A protein surface that sets exposed hydrocarbon beside charged groups poses a double problem: a partner must cover the greasy side chains without stranding polar atoms away from water. The site considered here, on an AB hydrolase-1 domain-containing protein from Eubacteriales, was of this kind, with phenylalanines, leucines and isoleucines lying among lysines and arginines. All structures and outcomes below came from computation, and none was measured in an experiment.

Target sequence: MRNKQVIILVHGFNKNQSDMFTLKMHLIKLGYHCLTVNLPTRFGSLNDCTSVMKTQLEKLLSGVGYQKIHFVGHSMGGLIIRNYLANNSLPGLGRCVFISCPSKGSSLADKFCKLFPFITKILKSLNDLRVNALEIPNPKNTTNLEIGVIAGNKSNLLLGVFLKKENDGRVEVDSTKIETMTDFIIKPYGHKEIHYQPDTASLVDDFLLTGKFNSMR

Starting nanobody, numbered sequentially along the chain like the target: QVQLVETGGGLVQAGGSLRLSCAASGNISGIVAMGWFRQAPGKQRELVAAILSNGDTEYADSVKGRFTISRDNTKGSVYLQMNSLKPEDTAVYYCAALYLDEDEGLSPYWGRGTQVTVSS

Backbone model:
Amino acid sequence: MRNKQVIILVHGFNKNQSDMFTLKMHLIKLGYHCLTVNLPTRFGSLNDCTSVMKTQLEKLLSGVGYQKIHFVGHSMGGLIIRNYLANNSLPGLGRCVFISCPSKGSSLADKFCKLFPFITKILKSLNDLRVNALEIPNPKNTTNLEIGVIAGNKSNLLLGVFLKKENDGRVEVDSTKIETMTDFIIKPYGHKEIHYQPDTASLVDDFLLTGKFNSMR
Amino acid sequence: QVQLVETGGGLVQAGGSLRLSCAASGNISGIVAMGWFRQAPGKQRELVAAILSNGDTEYADSVKGRFTISRDNTKGSVYLQMNSLKPEDTAVYYCAALYLDEDEGLSPYWGRGTQVTVSS
């Protein structure tokens, strides 16, 4: 029953909670109780963002009746969720969906750090987003955490010309994959638009209910 | 979104000085770093100096102690004071800005370049 299930929606780099509002509205229409966090993804590191999220979740979940808490992250938001769950236990943890999340890092972050190696002094998360820069441990107490990965393959952003493999204009499809993921699907969307699409919300719902994506969406 | 115009290049004898200026126009509030790159004939473009929005500066090893970067934070203008110039400093000097856009993300912008020629 969706009405007792909470979804935490986590935005990506250089965004705020409003970037998740369209997905939030679609999921609310499906019957979920949805909460957004607002994180310092522009100038904060992965660890900074994780600490802020922990504090916000303590407040947001206070007095909320729920059976399951699910997480849905876009882009860097997926890394923040993984880092949070690696270091914190949460009663009633459900499933996770990561949308265009650079789990293996971003080739674009590598290129910017080569061109301007000092930029990570200001944009701290770029260091965390470099290819193979992070090894985020699996949650120790949830070895069967079910993770769904949604990737985009429409390279419709200007800087996407620097990405040689299948990508969404910022993140290569292969970089979204997690070895222990439960299911995986590719949609013909770009990085900025993928989480705004109604069928993305339907895929999230399918995975949160069943642990599988419906490829007929 | 951002346009960059360099001035101040020219011909100078070894040991001399030049001051480069870069005027930024457009929406400058999103600039997180500005700097100077140079490209000598047959070589790759290389970083010379950069200044971050927090005021921190960075220099290539080959120019440390000779070049100084500075910035007018209110105008987004950047200056490169080049002292004790050597023939090896001969290059086209490009102003660059890193802009953090909500839609396009981190985007580099380049000026057209200004020639610096150092004669012996």

At the outset, the binder's framework and CDR2 covered target L115, F116, F118, K121 and I122, while CDR3 reached across target F112 toward F13, R42, R170 and K192.

The first trial, G30N in CDR1, was likely neutral for binding. The glycine had no steady contact, and the asparagine only grazed target R42. The starting sequence remained the working design.

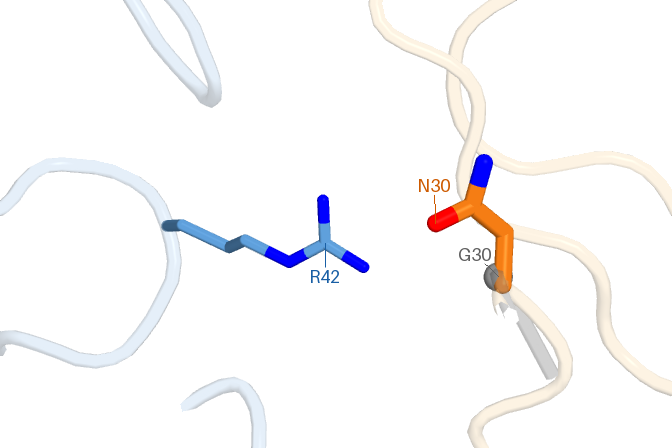
G30N beside target R42, with the old side chain gray, the new one orange and target residues blue. Only one of the repeated predictions is pictured each time, with dashes for its possible hydrogen bonds; the text follows the consensus of the predictions, so the two can differ.

Y99N in CDR3 probably brought a gain in affinity and was kept. Neither side chain held a steady target contact, although binder V32 gained packing on target L123. The effect may have been indirect, perhaps through loop shape.

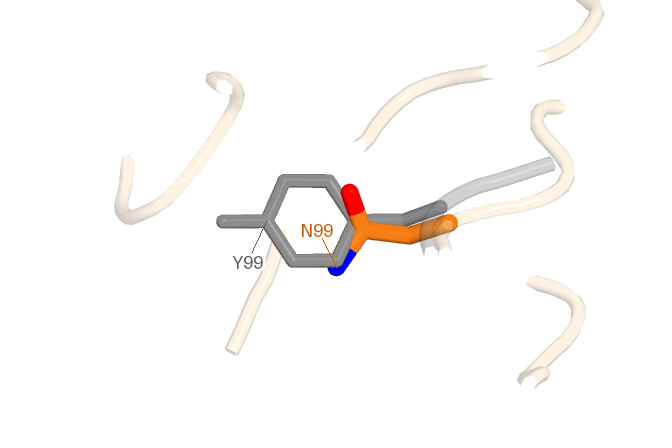
Y99N, with no target residue near enough to draw.

The variant carrying V32L in CDR1 and S53V in CDR2 was modelled as a weaker binder and was dropped. Binder V32 had packed against target I119, I122 and L123, whereas leucine retained only L123. Position 53 merely brushed target I122 either way, but binder L52 lost target K121 and binder N54 lost I122. Looser packing plausibly explained the result, though neither mutation could be singled out.

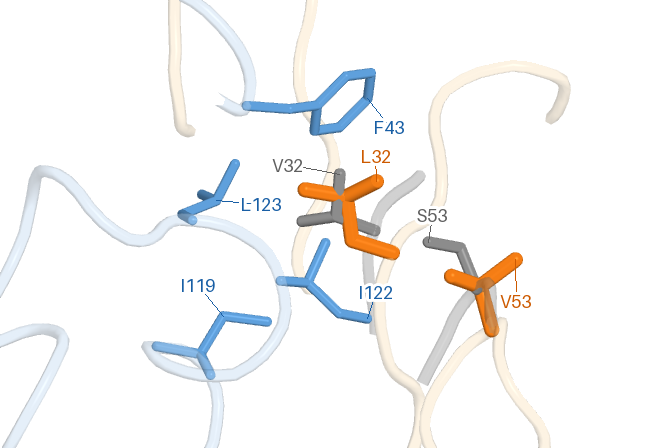
V32L and S53V with target F43, I119, I122 and L123.

E104Q in CDR3 was predicted to benefit binding and joined the working design. Glutamine preserved the main-chain hydrogen bond to target R170, packed on target L158 and hydrogen-bonded to that leucine's backbone. Unlike a carboxylate, an amide can donate to a carbonyl, which may have outweighed the loss of binder D103's bond to R170 and binder P108's packing on target F112.

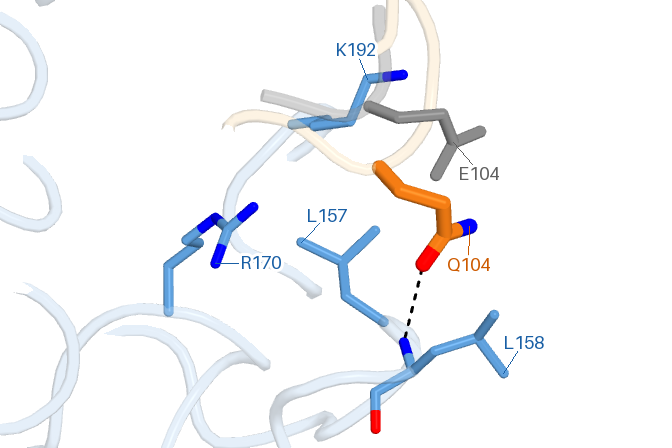
E104Q with target L157, L158, R170 and K192.

Q104K with P108L, both in CDR3, probably cost affinity, and the pair was discarded. Lysine kept the backbone bond to target R170 but gave up glutamine's interactions with L158. Proline had packed on target L159, while leucine only skimmed F112, L115 and F116. Either loss could have mattered, despite a new backbone bond from binder E102 to target K15.

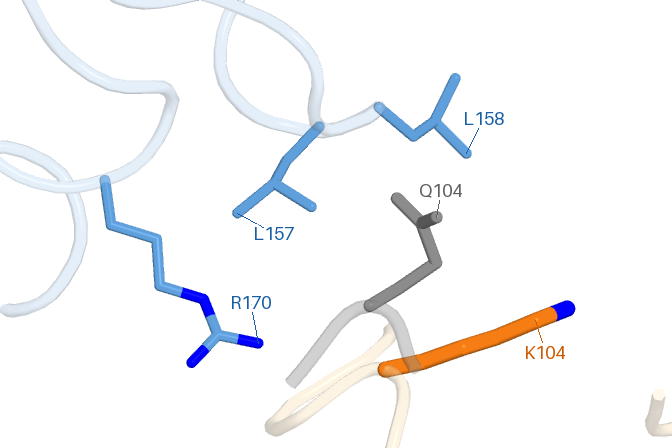
Q104K with target L157, L158 and R170.

Modelled in the complex, the CDR2 variant E58S seemed no different as a binder and was not adopted. Serine still lay against target F118 but lacked the salt bridge to K121, suggesting that this ion pair contributed little.

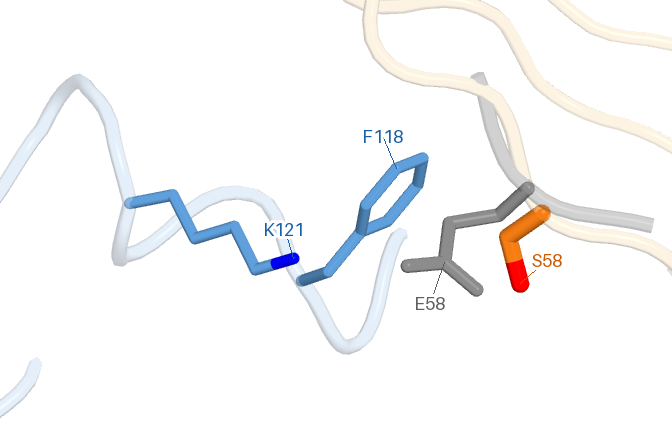
E58S with target F118 and K121.

V32I was predicted to be strongly detrimental and was rejected. Isoleucine packed on target I119 and L123 just as valine had. Elsewhere, binder A33 and A50 lost target F116 and binder F37 lost L115, while binder L47, L100 and E102 gained contacts. Extra bulk on a stiff, β-branched side chain may have shifted how the binder sat.

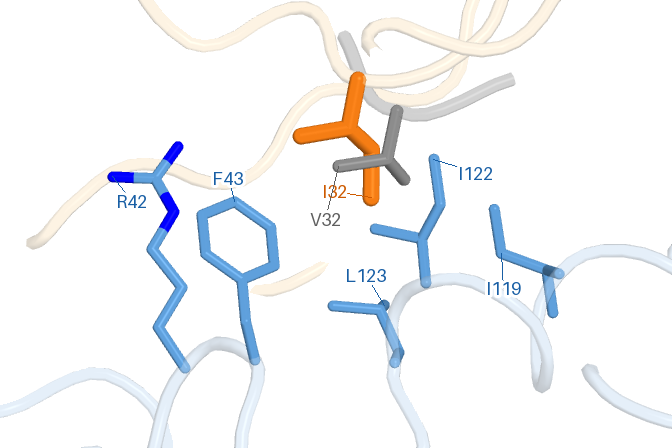
V32I with target R42, F43, I119, I122 and L123.

V32M probably made no real difference to affinity, so valine stayed. Methionine kept target L123, left I119 and reached F43 and I122. Its flexible, unbranched chain may have accommodated added volume more easily than isoleucine or leucine could.

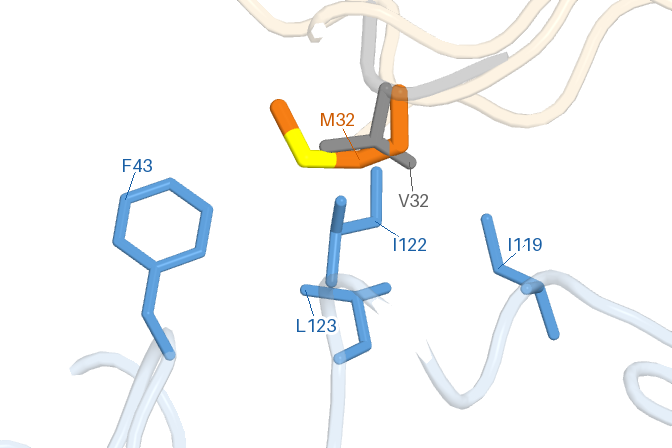
V32M with target F43, I119, I122 and L123.

The CDR3 variant S107D was computed to bind far more weakly and was set aside. Serine had lightly touched target L159, and with aspartate the binder could not be placed reliably. A charge beside that leucine might have been costly, but there was no trustworthy structure to show it.

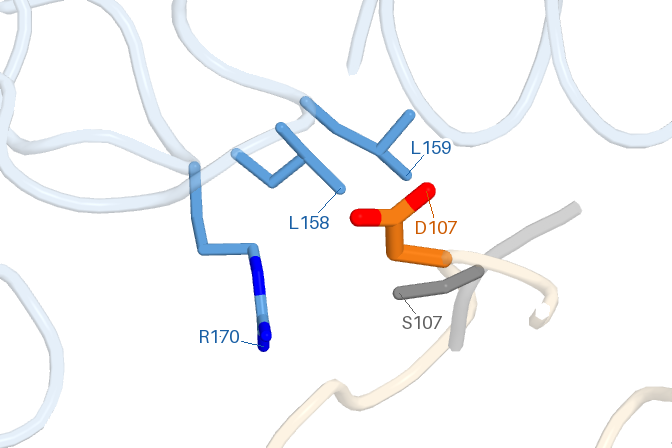
S107D with target L158, L159 and R170.

L100R, also in CDR3, was likely very harmful to binding and was not retained. Leucine had packed on target F13, N14 and R42, whereas the arginine variant yielded no dependable complex. Replacing a hydrophobic contact with a positive charge near R42 was a plausible cause.

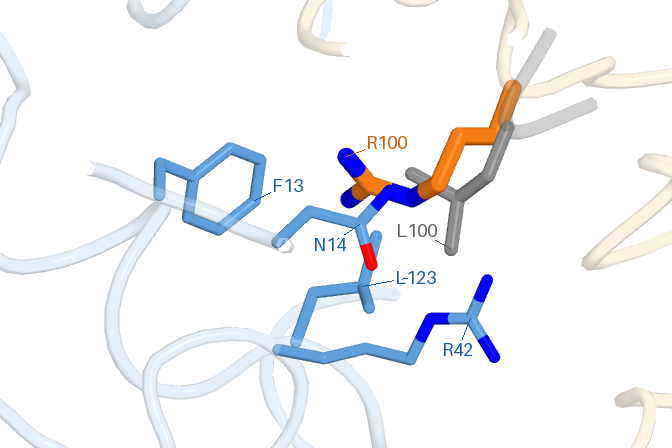
L100R with target F13, N14, R42 and L123.

For E58I, the prediction was a large loss in affinity, and glutamate stayed. Isoleucine kept target F118 and lost the K121 salt bridge, but serine had done the same harmlessly. A wider rearrangement seemed the better explanation: binder V32, A33 and F37 lost target I119, F116 and L115, respectively. Gains elsewhere, including a salt bridge from binder D103 to target K192, apparently did not compensate.

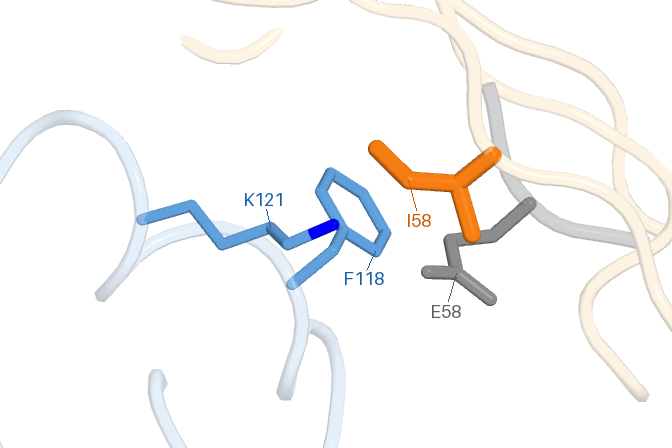
E58I with target F118 and K121.

The variant combining A33V in CDR1 with E58W was modelled as a stronger binder and became the working design. Valine added target I119 to alanine's contact with F116. Tryptophan packed on target F118 without the K121 salt bridge, and binder L47 gained F116. Fuller coverage of this hydrophobic patch was a reasonable explanation, although the credit could not be divided between the mutations.

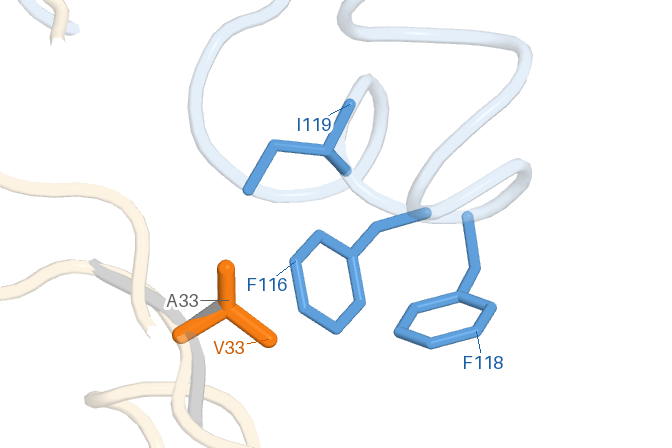
A33V with target F116, F118 and I119.

W58F with the CDR3 mutation E102L was expected to impair binding severely, and neither was kept. Phenylalanine still packed on target F118. Leucine lost the backbone bond that binder E102 had made to target K192 and only grazed K15 and K192, while binder P108 regained target F112. The smaller ring, the hydrocarbon among lysines, or both could have been responsible.

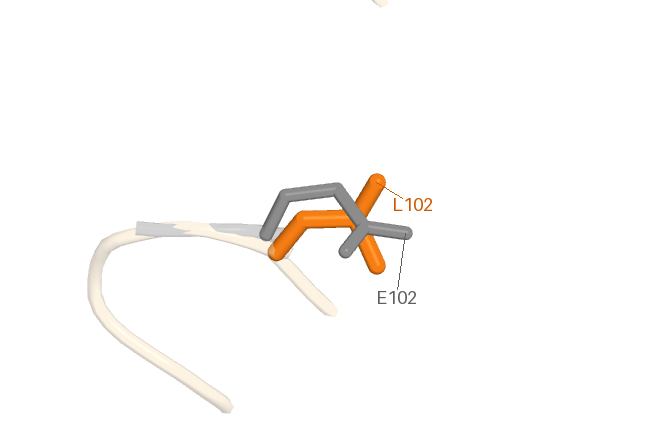
E102L, with no target residue within drawing range.

G35Y in CDR1 with L100S probably caused a large drop in affinity, and the working design stood. Glycine had just touched target F116, and leucine had covered F13, N14 and R42. No reliable placement emerged for the variant, so crowding by tyrosine and lost packing at serine both remained conjectures.

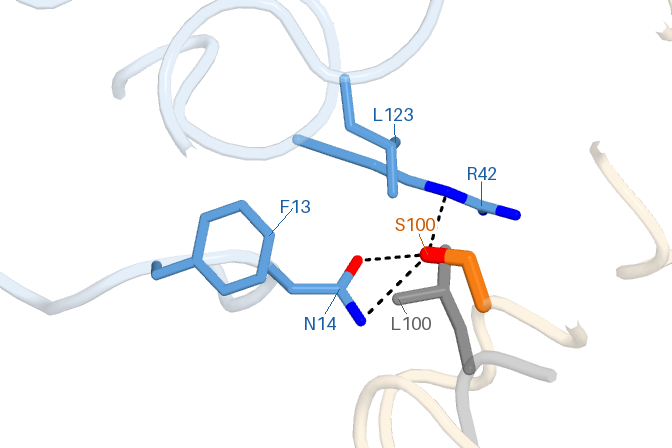
L100S with target F13, N14, R42 and L123.

With L100F and D103E in CDR3, the modelled binder seemed about as strong as before, and the pair was not carried forward. Phenylalanine kept leucine's contacts and added target L123, though binder L106 lost target L126. Glutamate preserved the backbone bond to target K192. Both mutations conserved side-chain character, which may explain the tolerance.

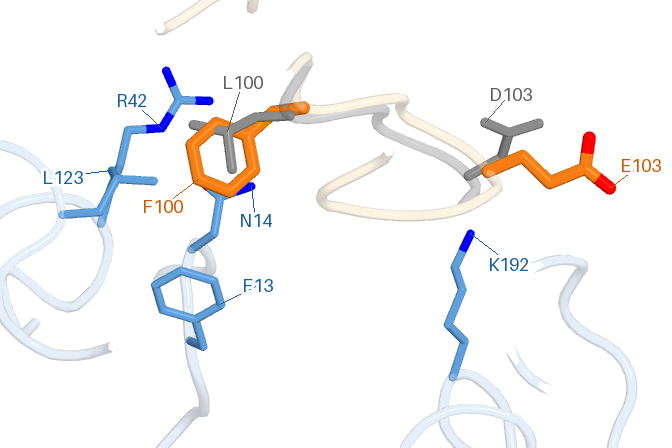
L100F and D103E with target F13, N14, R42, L123 and K192.

Q104W was predicted to be highly detrimental to binding and was rejected. Tryptophan kept the backbone bond to target R170 and packed on target P102, L129, R170, V171 and H191. However, the interactions with L158 vanished, as did binder D103's bond to target K192, while binder L100, D101 and P108 gained contacts. Housing the large ring may have forced CDR3 into a less favorable arrangement.

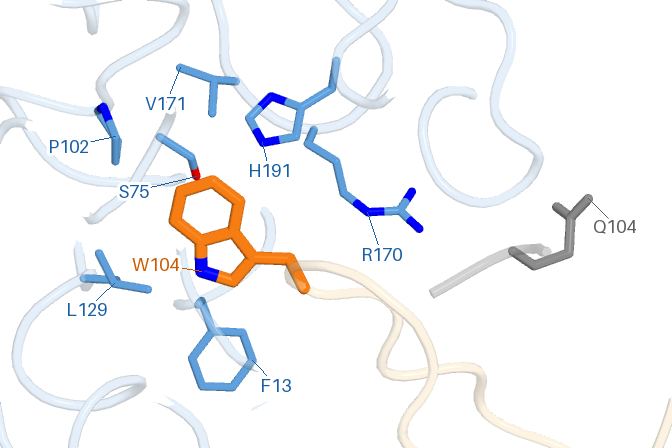
Q104W, with the old binder laid onto the new pose, among target residues including P102, L129, R170, V171 and H191.

The best design carried A33V, E58W, Y99N and E104Q. It was predicted to bind far better than the starting nanobody, and its interface was modelled with confidence.

Final sequence: QVQLVETGGGLVQAGGSLRLSCAASGNISGIVVMGWFRQAPGKQRELVAAILSNGDTWYADSVKGRFTISRDNTKGSVYLQMNSLKPEDTAVYYCAALNLDEDQGLSPYWGRGTQVTVSS

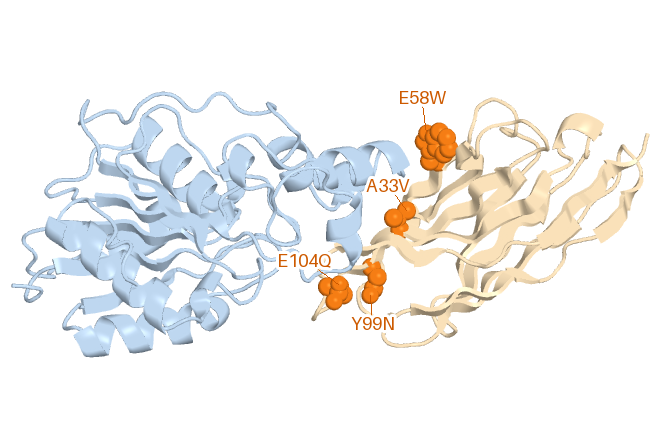
The final complex, with the target pale blue, the binder pale orange and side chains that differ from the start as orange spheres.

Overall, the predictions favored a close hydrophobic fit over the target's stretch from F112 to L126, supplied by binder V32, V33, F37, L47, A50, L52, W58, L98, L106 and W110. Binder position 32 accepted valine or methionine, and valine at 33 was favored together with tryptophan at 58, where the salt bridge appeared dispensable. In CDR3, the predictions preferred asparagine to tyrosine at 99, leucine or phenylalanine at 100 against target F13, N14 and R42, and glutamine at 104 to engage the backbone of target L158. Acidic residues at binder 102 and 103 made main-chain bonds to target K192.

The predictions argued against isoleucine at binder 32 or 58, arginine at 100, aspartate at 107 and tryptophan at 104. Added hydrocarbon seemed to help only where it left the surrounding packing and hydrogen bonds in place.